# Edits to a minibinder against an N-acetyltransferase domain

The starting design is a 79-residue minibinder, and its target is an N-acetyltransferase domain-containing protein, possibly represented here by a single domain.

Target sequence: MPESVIRPARPNEYDAIARLWMESWCSTGLETPSDKLLELLQERVPREVAGGWSLYVADDDGRLAAMLAINLPRLYLDQLMIAPAYQGRSLGRRLLAFTHELLPDEVWLRCAEGNEKAWRWYEREGFVLEKKEADPLHGRIMKYYRWKRESHDTR

Starting binder sequence: MKILNFSYDEVYDEMSKGKSERQKKALRKFLREHLKESQRKVSKEFYKNGGTDPKEGFKKLVEYLDLKMFVLSMNNPEQ

In silico complex, binder last:
């Protein structure tokens, strides 16, 4: 099967990326899709890009399969969202490999405690839980994970 | 907007119920930054849709602010 292409997002894709973001996050069962939620996410995407997001997509012959948002100066993987139809096809591992090319020494992220599928996956991919903490704004319990490149001393 | 003009204190009193002190601190900062704009947006839509009841206006404002807090928290780094 031809693989999707991971590339920078284009500004004319931001509204579609916000829709992908909503659909992917809501597939976790933690929130219900709505026009208001979509509208707020559509407002947020350009603001975050202007504010320092490096934003990428996985492009499957013109269909957006995933979004990847990284804050490079903060070593922070902000969003890794895969459209529901593309989940379970190793696309997540490809997105992490791409992230590690950009952040080869260290990267951290937050994952909702209720999103067990996601944080179990991050643990399998080598991320280590550092703490659990309620998000100060919304109050949702977040698990904080970090990945560090392994030492060259492999013994 | 002459009808929807809820004060910071009215909104804070409602939205702070059941929250921890850390959450209340974050809520205060959030309302300072977003209440004015959010109230304008909600008021415009409320009256455009024929709204007249201040209690419904307040309810819609709180619902919008709650959703906005959720959206901002989805990927907000602690810098």
């Amino acid at each position: 099967m031809p693989e999707s292409v991971i590339r920078p997002a284009r500004p004319n894709e931001y509204d579609a990326i916000a829709r992908l973001w909503m659909e992917s996050w809501c597939s976790t069962g933690l929130e219900t899709p709505s026009d208001k939620l979509l509208e707020l996410l559509q407002e947020r995407v350009p603001r975050e890009v202007a504010g320092g997001w490096s934003l990428y997509v996985a492009d499957d012959d013109g269909r957006l399969a995933a979004m990847l948002a990284i804050n490079l100066p903060r070593l922070y993987l902000d969003q890794l969202m895969i459209a529901p139809a593309y989940q379970g096809r190793s696309l997540g591992r490809r997105l992490l490999a791409f992230t590690h090319e950009l952040l080869p020494d260290e990267v951290w992220l937050r994952c909702a405690e209720g999103n067990e599928k996601a944080w179990r996956w991050y643990e399998r991919e080598g991320f280590v839980l550092e703490k659990k903490e309620a998000d100060p704004l919304h109050g949702r319990i977040m698990k904080y994970y970090r990945w560090k490149r392994e030492s060259h001393d492999t013994r | 907007m002459k009808i929807l003009n809820f004060s910071y204190d009215e909104v804070y009193d409602e939205m702070s119920k059941g929250k921890s002190e850390r959450q209340k601190k974050a809520l205060r900062k959030f309302l300072r930054e977003h209440l004015k704009e959010s109230q304008r947006k909600v008021s415009k839509e409320f009256y455009k849709n024929g709204g007249t009841d201040p209690k419904e206006g307040f309810k819609k404002l709180v619902e919008y602010l709650d959703l906005k807090m959720f959206v901002l928290s989805m990927n907000n780094p602690e810098q």

The binder meets the target through its second and third helices and the tail that follows. The second helix lies against the target's Pro136–Leu137 loop and forms salt bridges with target Glu133, Glu43 and Lys36. The third runs along the target helix bearing Leu37 and Leu40, and the tail reaches target Trp21 and Trp25.

All structures and binding outcomes here are computed, and none has been tested by experiment. Each variant is compared with the working design, the best one up to that point.

## Arg22Lys

The Arg22Lys variant is predicted to associate with the target about as readily as the starting design. In the binder's second helix, lysine keeps the positive charge and the salt bridge to target Glu133, and also touches target Pro136. The two basic side chains appear interchangeable, and Arg22 stays.

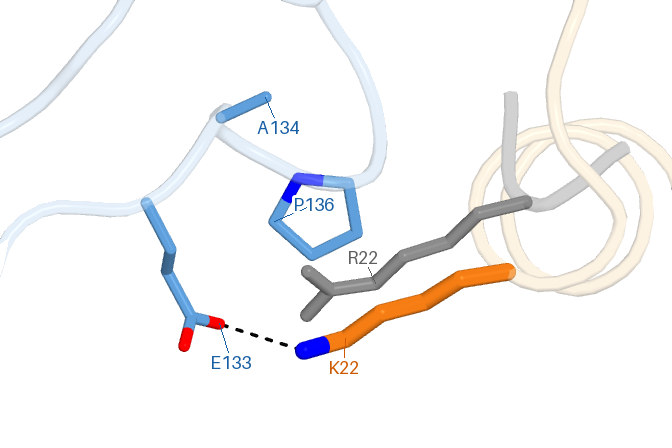
Arg22Lys near target Glu133 and Pro136, with the old side chain in gray, the new one in orange and target residues in blue. Dashes in these pictures mark polar contacts in a single prediction; a bond that most other predictions lack is treated as absent in the text.

## Leu67Ser

The binder is changed by Leu67Ser, and the predicted result is a large impairment of binding. Leu67, in the third helix, rests against target Lys36, Leu37 and Leu40. The serine variant cannot be placed reliably on the target, so its contacts are unknown. A small polar side chain probably leaves this hydrophobic patch uncovered. Leucine is kept.

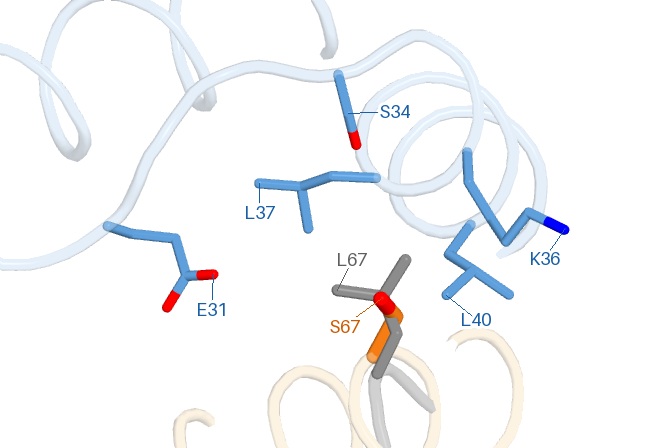
Leu67Ser beside target Lys36, Leu37 and Leu40.

## Pro77Met

Relative to the working design, Pro77Met seems to leave predicted complex formation unaffected. In the binder's tail, proline touches target Arg74, Tyr76 and Trp108, whereas methionine lies against target Trp25 and Met81. The tail apparently trades one resting place for another without net gain, and the edit is not adopted.

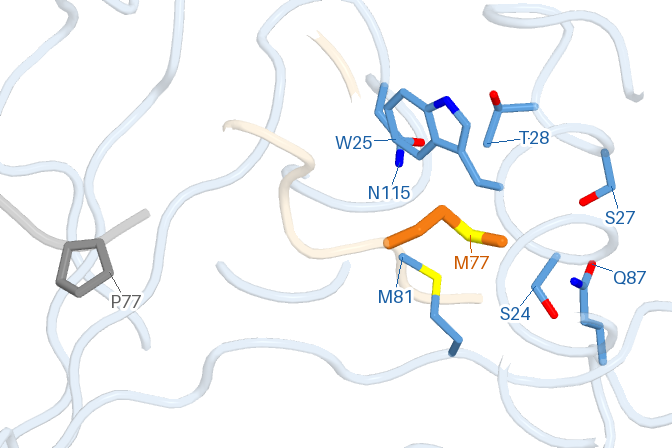
Pro77Met near target Trp25 and Met81, with the old binder laid onto the new pose.

## Leu67Ile

With Leu67Ile, the binder is expected to associate as readily as the working design. Isoleucine still meets target Lys36 and Leu40, exchanging Leu37 for Pro33. Taken with the serine variant, this suggests that the position needs hydrophobic bulk but tolerates a different shape. Leu67 remains.

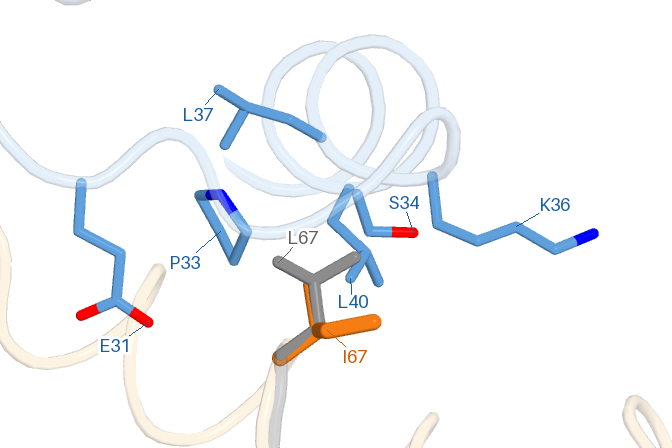
Leu67Ile among target Pro33, Lys36, Leu37 and Leu40.

## Ser73Arg

The edit Ser73Arg brings an enhancement of predicted binding. At the end of the binder's third helix, serine offers only a backbone hydrogen bond to target Arg110. Arginine preserves that bond, extends along target Asp135, Leu137 and His138, and forms a salt bridge with Asp135. These gains seem to outweigh its closeness to the positive charge of Arg110. This variant becomes the working design.

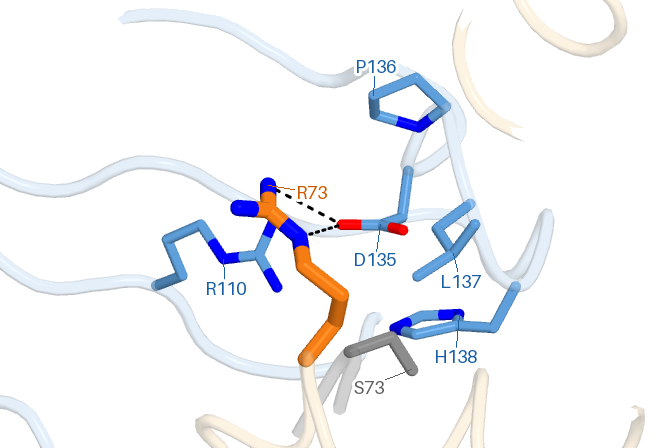
Ser73Arg beside target Arg110, Asp135, Leu137 and His138.

## Arg73Phe

Arg73Phe appears to disfavor the modelled complex relative to the new working design. Phenylalanine retains the backbone bond to target Arg110 and the contact with Leu137, but loses His138 and the salt bridge to Asp135. Bulk alone does not seem to replace a complementary charge, even with the repulsion from Arg110 removed. Arg73 is retained.

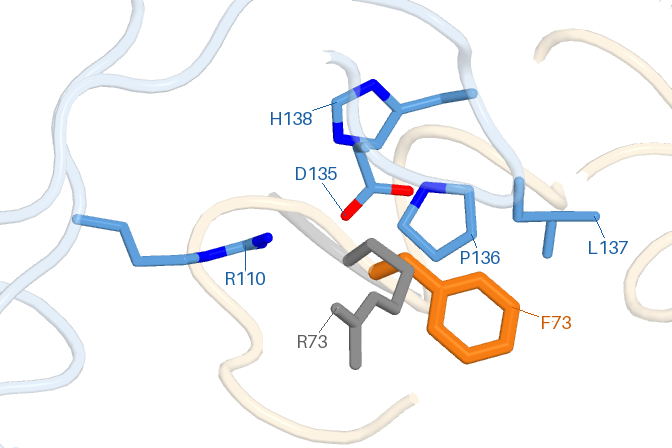
Arg73Phe near target Arg110, Asp135 and Leu137.

## Pro77Gly

The Pro77Gly variant is predicted to associate more readily than the working design. Binder Pro77, which by now sits against target Leu80 and Tyr122, gives way to a glycine that only grazes target Trp25, Leu80, Met81, Asn115 and Ala118. Elsewhere, binder Arg73 gains a backbone hydrogen bond with target His138, and binder Met74 reaches target Leu41 while losing a backbone bond to target Arg44.

Glycine's own contacts do not explain the gain. Since methionine also removed the proline ring without benefit, though in an earlier design, the advantage may lie in glycine's small size or exceptional backbone freedom. Gly77 is carried forward.

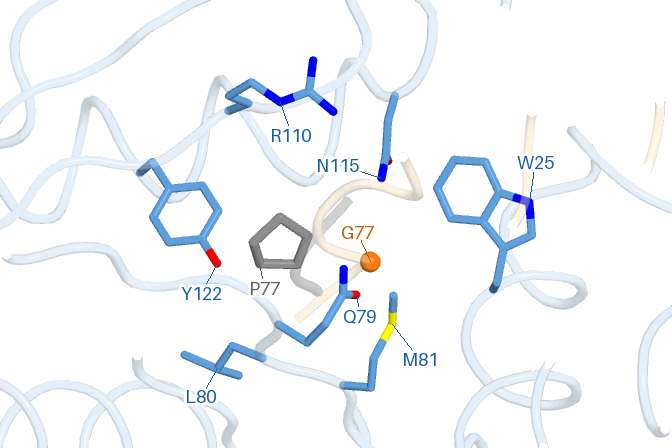
Pro77Gly among target Trp25, Leu80, Met81, Asn115 and Tyr122.

## Gln79Trp

Changing the binder's last residue by Gln79Trp leads to an impairment of predicted binding. Glutamine touches target Trp121 and hydrogen-bonds to the backbone of target Leu80, while its main chain bonds to that of target Gly88. Tryptophan keeps only the Trp121 contact, and binder Asn76 loses a backbone bond to target Asn115. The large ring may disturb the tail's polar attachments. Glutamine stays.

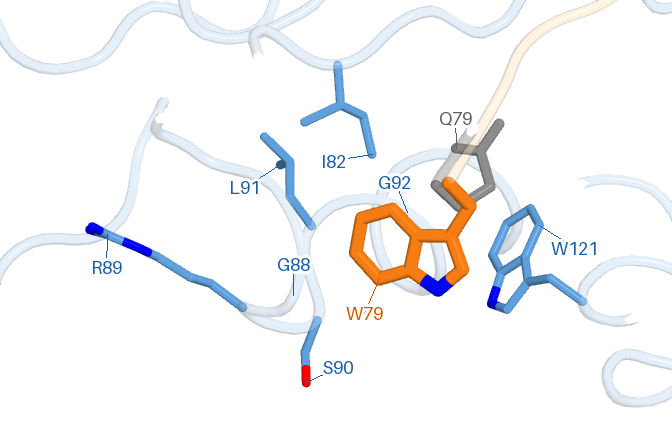
Gln79Trp near target Gly88 and Trp121.

## Asn75Arg

Against the working design, Asn75Arg seems to strongly disfavor predicted complex formation. In the binder's tail, Asn75 nestles among target Trp25, Cys111, Ala112 and Met142. Arginine keeps only Met142 of these and lies against the like-charged target Arg110, while binder Arg73 loses its backbone bond to that residue. Crowding and repulsion probably both contribute, and the edit is dropped.

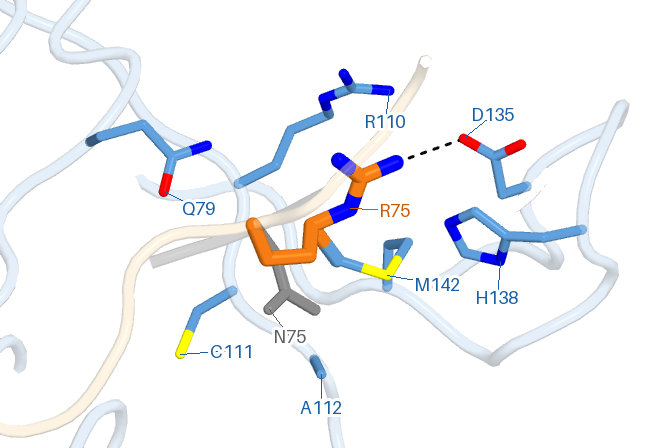
Asn75Arg near target Arg110, Cys111, Ala112 and Met142.

## Met74Gln

A binder carrying Met74Gln is expected to associate less readily than the working design. Just beyond the third helix, Met74 lies against target Trp21, Trp25 and Leu41. Glutamine keeps the Trp25 contact and adds hydrogen bonds to target Trp21, Gln79 and Arg44, but gives up nonpolar contact with Trp21 and Leu41. The new bonds may not repay the cost of placing an amide among aromatic rings. Methionine is kept.

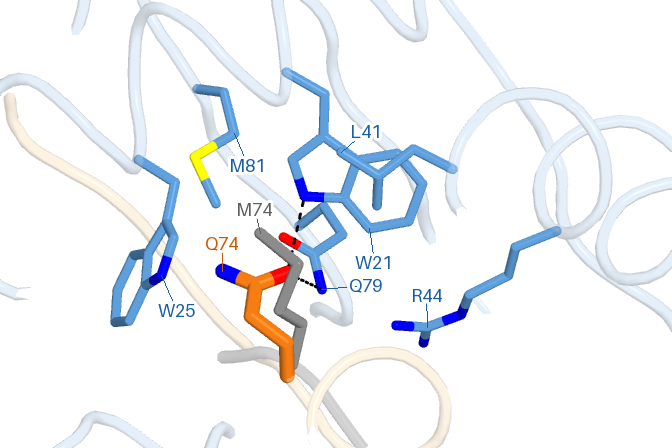
Met74Gln among target Trp21, Trp25, Leu41, Arg44 and Gln79.

## Asn75Trp

The binder is changed by Asn75Trp, with impaired binding as the computed consequence. Tryptophan keeps all of asparagine's neighbors and also reaches target Leu30, His138 and Arg140, while binder Ala26 loses touch with target Leu137. The broader contact does not explain the decline. As with arginine, a large side chain may be hard to accommodate here. The working design is unchanged.

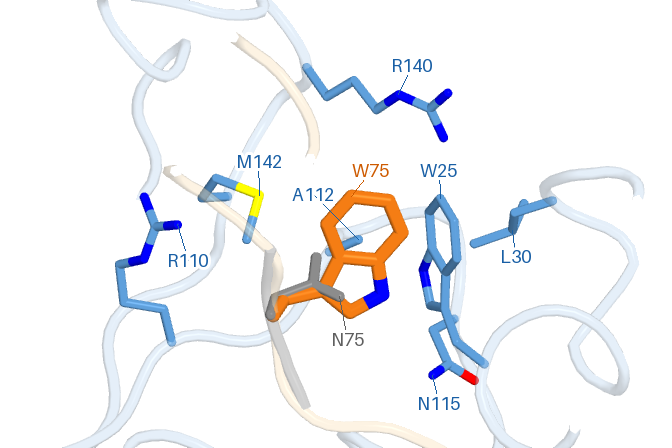
Asn75Trp near target Trp25, Leu30, Ala112, Arg140 and Met142.

## Arg73Glu

Compared with the working design, Arg73Glu appears to disfavor the modelled complex by a wide margin. Glutamate puts a negative charge beside target Asp135, where arginine made a salt bridge, and the backbone bonds to target Arg110 and His138 disappear. The order of positive, neutral and negative residues at this position suggests that Asp135 sets the charge preference. Arg73 stays.

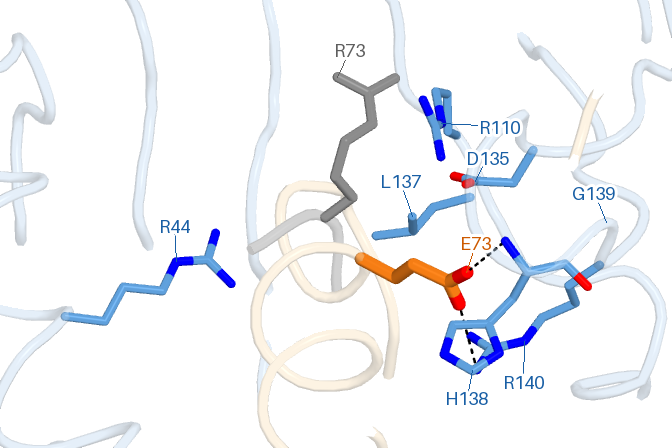
Arg73Glu beside target Arg110, Asp135 and His138.

## Val71Phe

The Val71Phe variant is predicted to associate far less readily than the working design. Val71, in the binder's third helix, touches target Leu40 and Leu41. Phenylalanine keeps Leu41 and the backbone bond to target Arg44, but leaves Leu40 and extends toward target Trp25, Glu31 and Leu37. Binder Phe70 loses target Glu31, and binder Leu72 loses target Leu137, suggesting that the ring unseats its neighbors. Valine is retained.

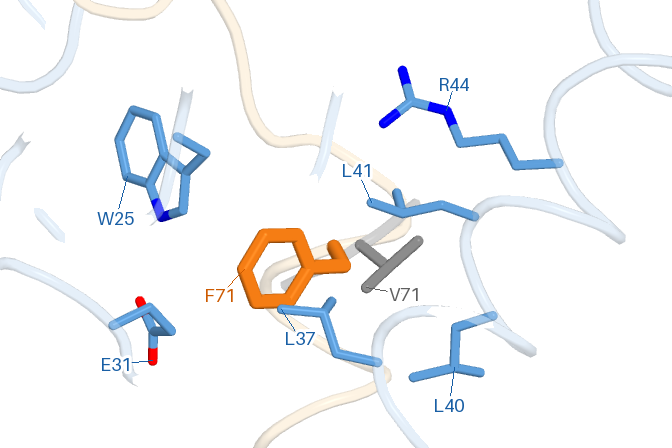
Val71Phe among target Trp25, Glu31, Leu37, Leu40 and Leu41.

## Arg22Glu

Reversing a binder charge with Arg22Glu has no net effect on predicted binding. The salt bridge to target Glu133 is lost, the contact with target Pro136 persists, and some hydrogen bonds in the tail rearrange. With arginine, lysine and glutamate all faring alike, this bridge appears to contribute little. Arg22 remains.

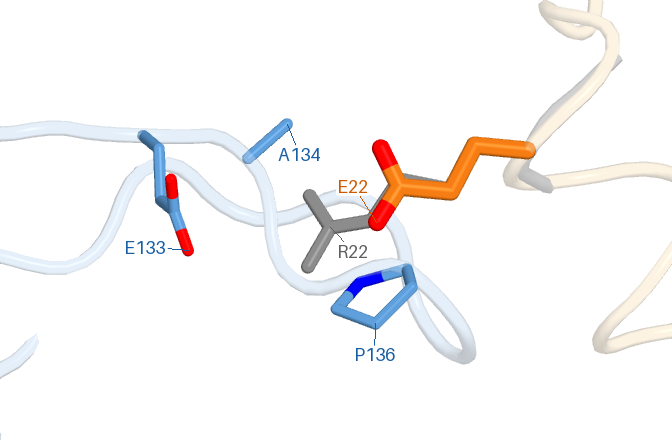
Arg22Glu near target Glu133 and Pro136.

## Val71Ala

Val71Ala seems to leave complex formation, as modelled, at the level of the working design. Alanine loses target Leu41 but keeps Leu40 and the backbone bond to Arg44, and binder Phe70 gains contact with target Leu37. The site apparently accepts a smaller side chain much more easily than a larger one. The edit is not adopted.

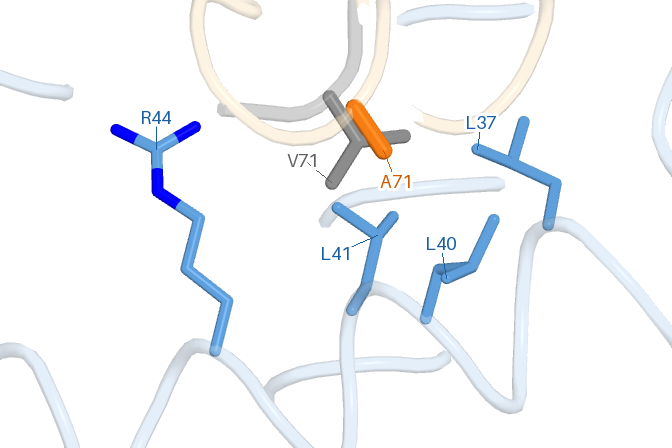
Val71Ala beside target Leu40, Leu41 and Arg44.

## Asn75Gly

With Asn75Gly, the binder is predicted to associate more readily than the working design. Glycine gives up asparagine's contacts with target Trp25, Cys111, Ala112 and Met142 and makes a backbone hydrogen bond to target Gln79. Binder Met74 gains a backbone bond to target Arg110, though it loses target Leu41, and binder Asn76 bonds to the backbone of target Asp78. Removing the side chain plausibly lets the tail settle against the target's strands, which also fits the poorer showing of arginine and tryptophan. Gly75 is carried forward.

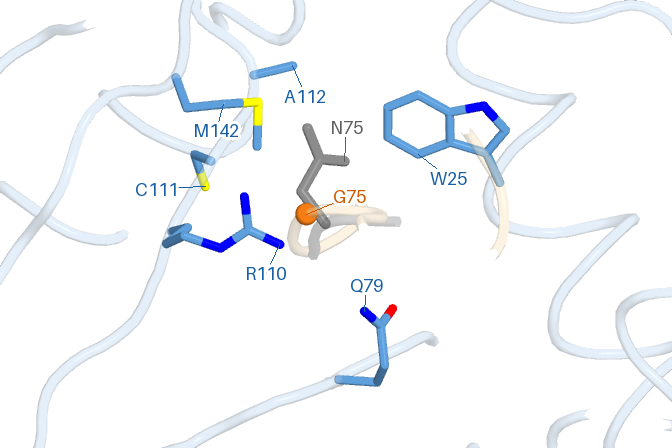
Asn75Gly near target Trp25, Gln79, Arg110 and Met142.

## What the target wants from a binder

The best design overall combines Ser73Arg, Pro77Gly and Asn75Gly. Its predicted binding is far better than that of the starting design, and its interface is modelled with confidence.

Final binder sequence: MKILNFSYDEVYDEMSKGKSERQKKALRKFLREHLKESQRKVSKEFYKNGGTDPKEGFKKLVEYLDLKMFVLRMGNGEQ

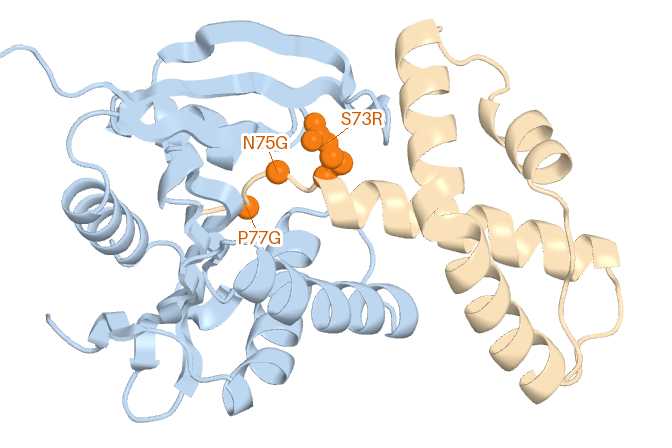
The whole final complex, with the target in pale blue, the binder in pale orange and the side chains that differ from the start as orange spheres.

The predictions favor a binder with hydrophobic side chains of the right size. Position 67 suits leucine or isoleucine against the target's Leu40 patch, position 71 suits valine or alanine, and position 74 prefers methionine to glutamine beside target Trp21 and Trp25. Binder Phe70 also makes broad contact, although no variant tests it.

Charge matters at binder position 73, where arginine pairs with target Asp135, but seems to matter little at position 22. In the tail, glycine is favored at positions 75 and 77, flanking an Asn76 that hydrogen-bonds extensively to the target's backbone, and glutamine is preferred to tryptophan at position 79.

The predictions argue most strongly against serine at binder position 67, an aromatic ring at 71, a negative charge at 73 and arginine at 75. Tryptophan at 75 is also disfavored despite touching more of the target, so the tail appears better served by flexibility and backbone hydrogen bonds than by added bulk.